Side-chain changes in a nanobody against an Asticcacaulis PIN domain protein

The site on this target, a PIN domain-containing protein from Asticcacaulis, posed a problem of mixed chemistry. Its mostly helical surface set leucines, valines and a tryptophan among acidic and basic side chains, so a binder had to cover greasy patches while accommodating the charges beside them. All structures and binding effects described here were computed, and none was measured.

Target sequence: MTAVLDSSAVLALLWREKGCDIVETYLRDAMISTINLAEVYTKCTERSVDPGVVASVLAKQSVTIVDFSAPQALLAGKLRQQTKALGLSLGDRACLAVAMMERATVVTADKPWANVGLNLKIVVIR

Starting nanobody: DVQLVESGGGLVQPGGSLRLSCAASESISHFFFMAWYRQGPGEQRELVAVITRGGTTAYADSVKGRFTISRDNAKNMVYLLMSNLRPEDTAVYYCNRFPDSPWGQGTQVTVSS

A model of the two together, with the target as the first chain:
């Protein structure tokens, strides 16, 4: 089973938030967009946590790091109409774009994603 | 929150080895990351090594190839094997549930000729 993690799911794992054990069960076959990684590294920096730890672990794990591509950018832009009412950011739409292109399950800690109305499987971890 | 107690520090000559131990007050089998940090005189605390529950490790460039982190989930222990020690490795070493468990007292490692 292939999953795409948004930044909130990764942060839940890092900070042991409610539902973090669920995130861990998806790590074996997980993907994450470089956009979402930038958000994670930003939060780490804000909290005085070395983002290099996350980067180093991911380099040695089976997690696939997905560069943000021109086709993904187009799809993320098109997703604005369907996601505007839920307030999903560009980073959120980048995650959704990867999930749609890869036909993958989305793993998120953000409850509003359950209502996104896309033809995707979405796991809200809490 | 978890309490972590570090031990195994001491005085060692350059080129020597030490094995640091970290005992946890509760099961570490559920903690995805365990880590070692160090703080030298007048310096900020820096990450030295991290290990995941599945055994994937990462190291600061300054210690890569010389230090090995390991964990024994059954014994609630985390270890740092330090080899080929250098004077710049002198620091108080801290175990932590990365990224944010409370800090313990640490264990002093002093490398001097």

Numbering ran sequentially along each chain, without an antibody scheme. In the starting model, the binder's CDR1 loop laid Phe32 and Phe33 on the target's helices. CDR2 reached target Glu24, Val53, Lys60 and Gln61, while CDR3 met target Leu14, Trp15, Arg16 and Val49. Each variant was made from the working design, the best so far, and compared with it.

Pro99Gly, in CDR3, gave a predicted interface about as good as the starting one. Proline had rested on target Leu14 and Trp15, whereas glycine only grazed Trp15. New contacts from binder Phe33 to target Leu13 and binder Phe98 to target Leu14 may have compensated. Proline stayed.

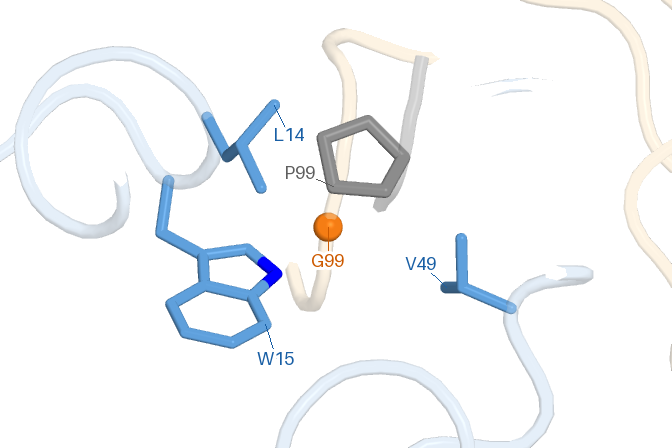
Pro99Gly near target Leu14, Trp15 and Val49, with the old side chain gray, the new one orange and target residues blue. These views use one predicted model apiece and draw its polar contacts as dashes; the description keeps to bonds found in a majority of the models.

Phe98Leu, also in CDR3, rendered the binder less sticky in the prediction. The ring had lain against target Val49. The variant could not be placed reliably, so a loss of nonpolar coverage was only a plausible explanation.

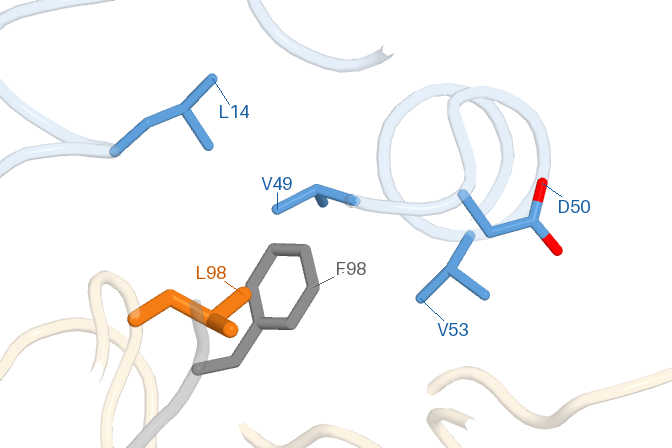
Phe98Leu near target Leu14, Val49, Asp50 and Val53.

Phe32Glu, in CDR1, was a large computed regression. Phenylalanine had covered target Leu13, Glu24 and Leu27, and no dependable binding arrangement emerged with glutamate. A carboxylate probably suited neither the leucines nor the neighboring acid.

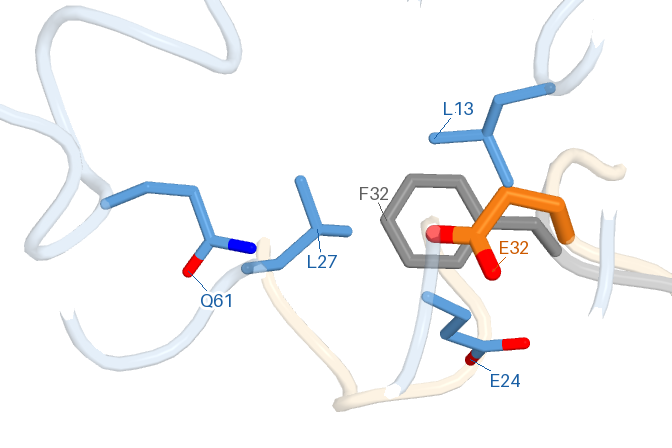
Phe32Glu laid onto the earlier design's pose, with target Leu13, Glu24, Leu27 and Gln61.

After Phe33Pro + Phe98Leu, the binder was expected to hold on far more loosely. Binder Phe33 had contacted target Leu14 and Val57, and binder Phe98 target Val49, but the new complex was uncertain. Proline may have distorted CDR1, adding to the cost already seen for the leucine.

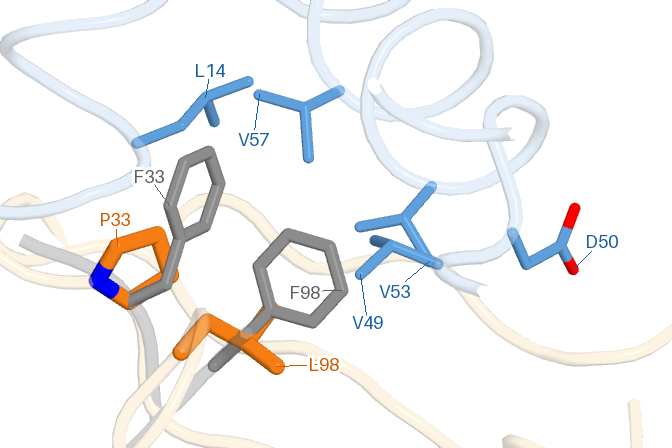
Phe33Pro + Phe98Leu laid onto the earlier design's pose, with target Leu14, Val49, Val53 and Val57.

Asp100Leu, introduced into CDR3, greatly loosened predicted binding. Aspartate had formed a hydrogen bond with target Trp15, which a leucine side chain cannot do. That loss may have mattered, though the variant gave no trustworthy geometry to inspect.

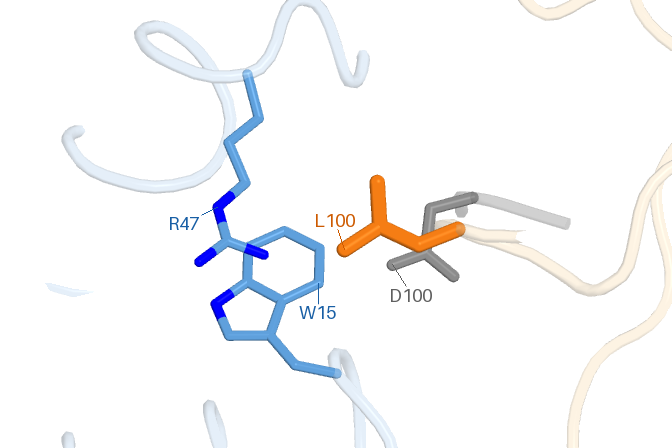
Asp100Leu near target Trp15 and Arg47.

His30Asn + Thr56Ile made for a better predicted binder and became the working design. Binder position 30, in CDR1, had no lasting target contact before or after. In CDR2, threonine had leaned on target Lys60 and hydrogen-bonded to Gln61, while isoleucine lay against both, plausibly covering their methylene groups. Neither change was tried alone, so neither could take the credit.

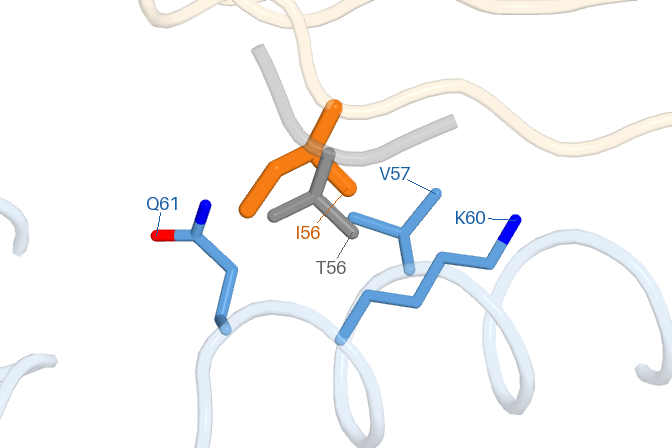
Thr56Ile near target Val57, Lys60 and Gln61.

Thr57Ser, in CDR2, gave a better computed interface and was carried forward. Both residues made a backbone hydrogen bond to target Lys60, so the contacts did not explain why shedding a methyl group helped.

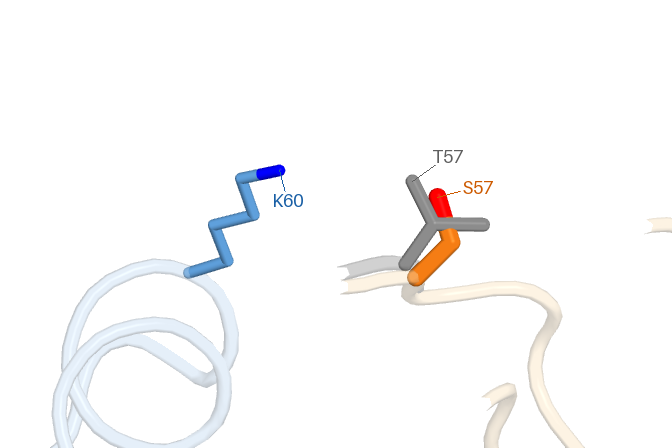
Thr57Ser beside target Lys60.

Arg53Leu, in CDR2, left the modelled binder much less sticky. Arginine had formed a salt bridge with target Glu24, and the leucine variant had no reliable placement. The acid had presumably lost a useful positive partner.

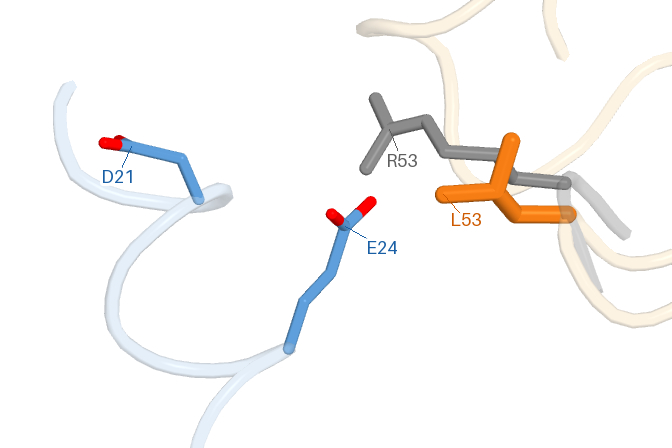
Arg53Leu near target Asp21 and Glu24.

Val50Gly, in CDR2, was a large predicted step backward. Valine had sat against target Val53, as had the binder's framework Leu47. How the variant docked was unclear, but glycine could have left a hollow in this nonpolar contact or made the backbone too flexible.

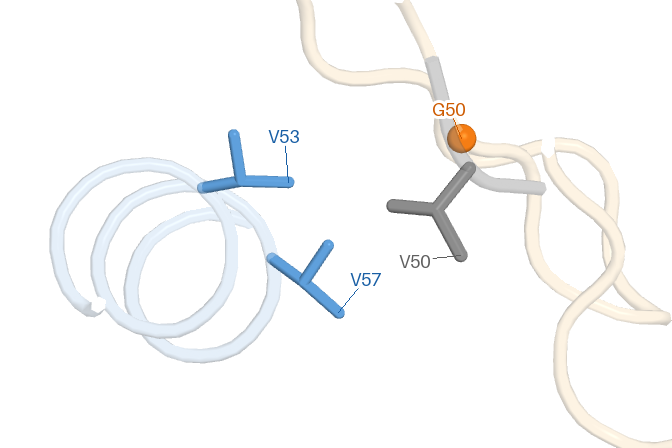
Val50Gly near target Val53 and Val57.

After Ile56Ala, the binder's computed grip was looser. Isoleucine had spanned target Lys60 and Gln61, while alanine reached only Lys60. A new hydrogen bond from binder Thr52 to target Gln61 apparently did not make up for the larger side chain's packing.

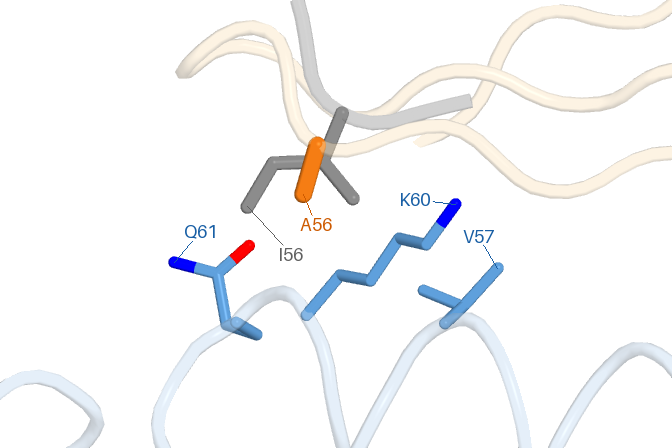
Ile56Ala near target Val57, Lys60 and Gln61.

Phe33Leu, in CDR1, tightened predicted binding and joined the working design. The ring had by then covered target Leu13, Leu14 and Val57, yet leucine only brushed Leu14. Elsewhere, binder Asp100 gained a salt bridge with target Arg47. The smaller side chain may have let CDR3 settle differently, trading local packing for a charge pair.

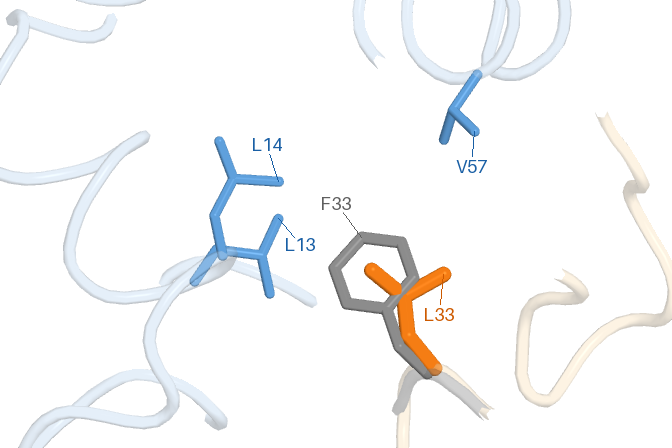
Phe33Leu near target Leu13, Leu14 and Val57.

Pro99Gly, repeated on this working design, made for a far worse predicted binder. Proline now lay against target Trp15 and Arg16, and glycine kept no stable contact. Target Arg16 lost its backbone hydrogen bond with binder Arg97 and its salt bridge with binder Asp100. New contacts by binder Phe31, Leu33 and Phe98 did not rescue the variant. A once harmless change had become costly, perhaps because proline now braced the loop around target Arg16.

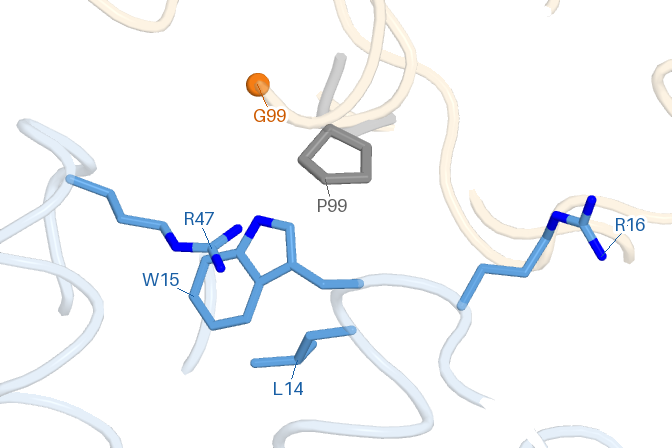
Pro99Gly near target Leu14, Trp15, Arg16 and Arg47.

Arg97His, in CDR3, gave a worse computed interface. Despite their like charges, the binder's arginine had packed against target Arg16 and made a backbone hydrogen bond to it. Histidine scarcely reached that residue, which gained contact with binder Phe31 but lost binder Pro99 and the Asp100 salt bridge. These losses seemed to outweigh any relief from repulsion.

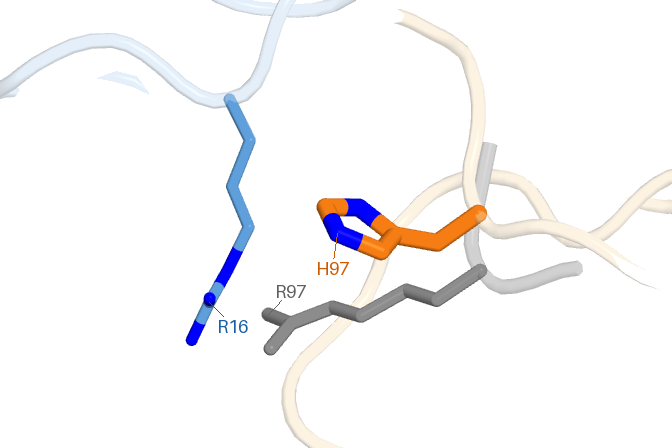
Arg97His beside target Arg16.

Phe98Leu, tried again in this background, made the binder far less sticky in the model. Phenylalanine had bridged target Trp15 and Val49, whereas leucine kept only Val49. Target Arg16 also traded contacts with binder Arg97, Pro99 and Asp100 for ones with binder Asn30 and Phe31. The broad ring probably helped to seat CDR3 as a whole.

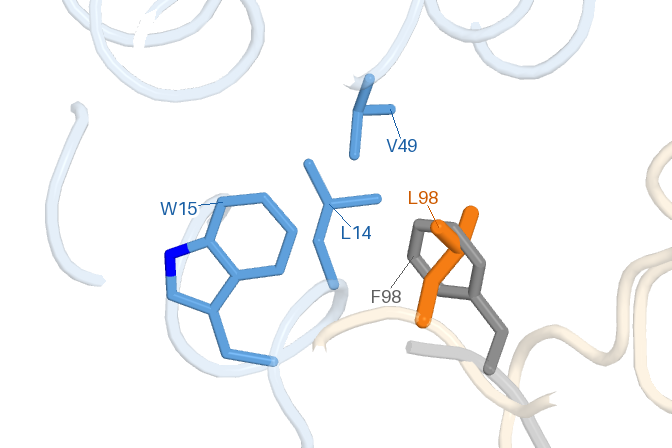
Phe98Leu near target Leu14, Trp15 and Val49.

Arg53Tyr + Phe98Asn was a large predicted regression. It removed both the positive partner of target Glu24 and the ring over target Trp15 and Val49, and no credible complex emerged. Either loss could have contributed, and their shares could not be separated.

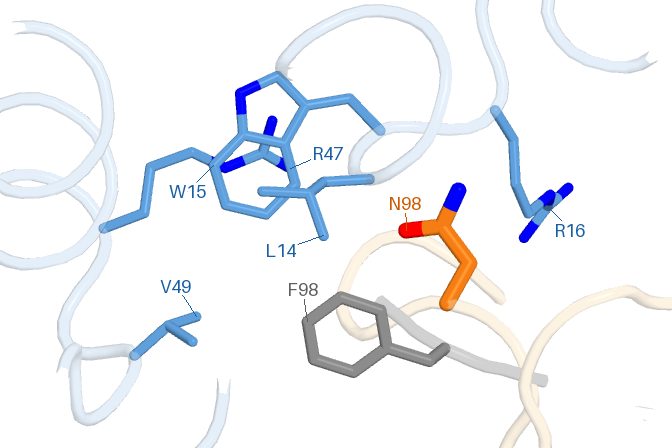
Phe98Asn laid onto the earlier design's pose, with target Leu14, Trp15, Arg16, Arg47 and Val49.

After Arg97Ile, the binder was predicted to hold on more tightly, and the change was kept. Isoleucine still lay against target Arg16, although binder Pro99 no longer did, and the backbone hydrogen bond to that arginine now came from binder Phe98. Set beside the histidine result, this suggested that removing the like charge paid off when packing and hydrogen bonding were maintained.

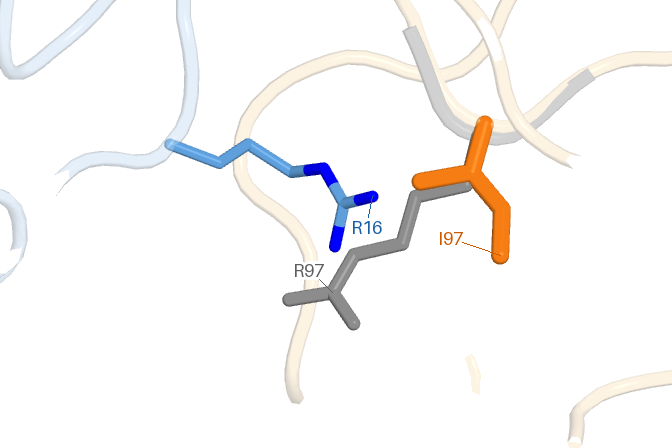
Arg97Ile beside target Arg16.

Thr52Ala + Pro99Leu greatly weakened modelled binding. In CDR2, threonine had only skimmed target Val57 and Gln61, and alanine skimmed just Gln61. In CDR3, leucine met target Val49 where proline had met Trp15, and binder Ile97 and Phe98 lost their contacts with target Arg16. A displaced CDR3 was a reasonable explanation, but neither change was isolated.

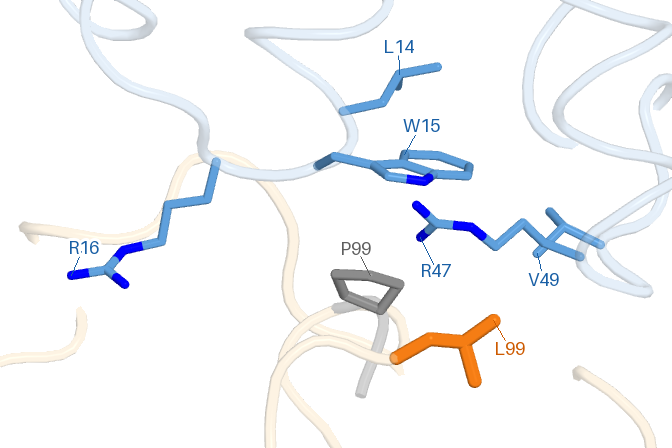
Pro99Leu near target Leu14, Trp15, Arg16, Arg47 and Val49.

Pro99Ser made for a worse predicted binder. Serine kept proline's contact with target Trp15 and even added a hydrogen bond to it. However, binder Ile97 and Phe98 let go of target Arg16, and binder Asp100 lost its salt bridge with target Arg47. Proline's restraint of the loop was apparently worth more here than the new bond.

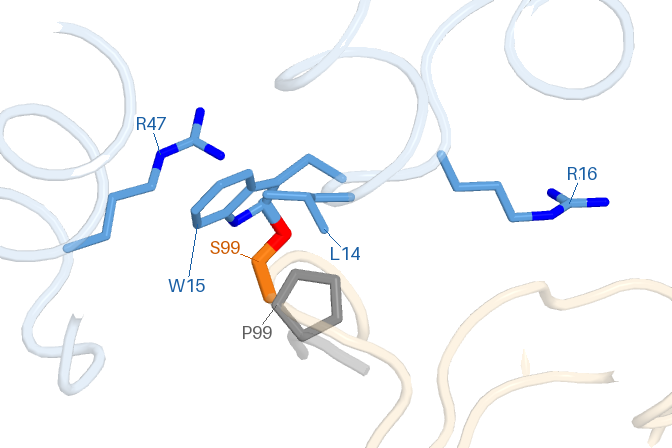
Pro99Ser near target Leu14, Trp15, Arg16 and Arg47.

The best design overall carried His30Asn + Phe33Leu + Thr56Ile + Thr57Ser + Arg97Ile. It was predicted to bind far better than the starting nanobody, and its interface was modelled with confidence.

Final sequence: DVQLVESGGGLVQPGGSLRLSCAASESISNFFLMAWYRQGPGEQRELVAVITRGGISAYADSVKGRFTISRDNAKNMVYLLMSNLRPEDTAVYYCNIFPDSPWGQGTQVTVSS

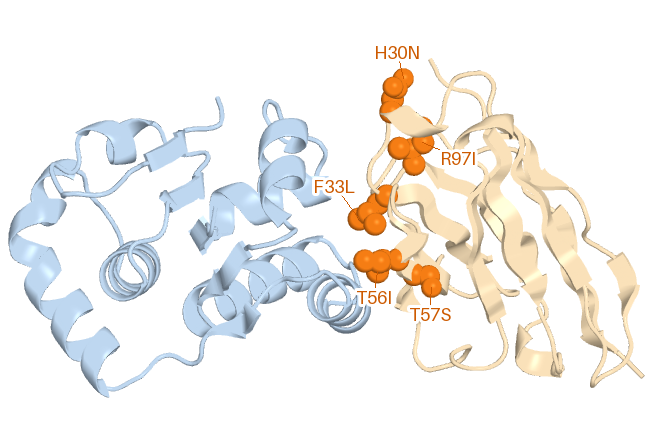
The whole final complex, with the target pale blue, the binder pale orange and the side chains that differ from the start as orange spheres.

The predictions favored a binder with nonpolar packing flanked by matched charges. Aromatic rings suited binder position 32, over target Leu13, Glu24 and Leu27, and binder position 98, over target Trp15 and Val49. Binder Leu47 and Val50 covered target Val53, while binder Arg53 paired with target Glu24 and binder Asp100 with target Arg47. Isoleucine suited binder positions 56 and 97, where it lay against the target's long polar side chains. The models also preferred leucine to phenylalanine at binder position 33, serine to threonine at 57 and, in the later designs, proline at 99.

They disfavored an acid at binder position 32, uncharged replacements for the salt-bridging residues, smaller side chains at 50, 56 and 98, and histidine at 97. They also argued against judging a change by its local contacts alone, since the fit of the whole CDR3 loop against target Trp15, Arg16 and Arg47 appeared to matter more than an added hydrogen bond.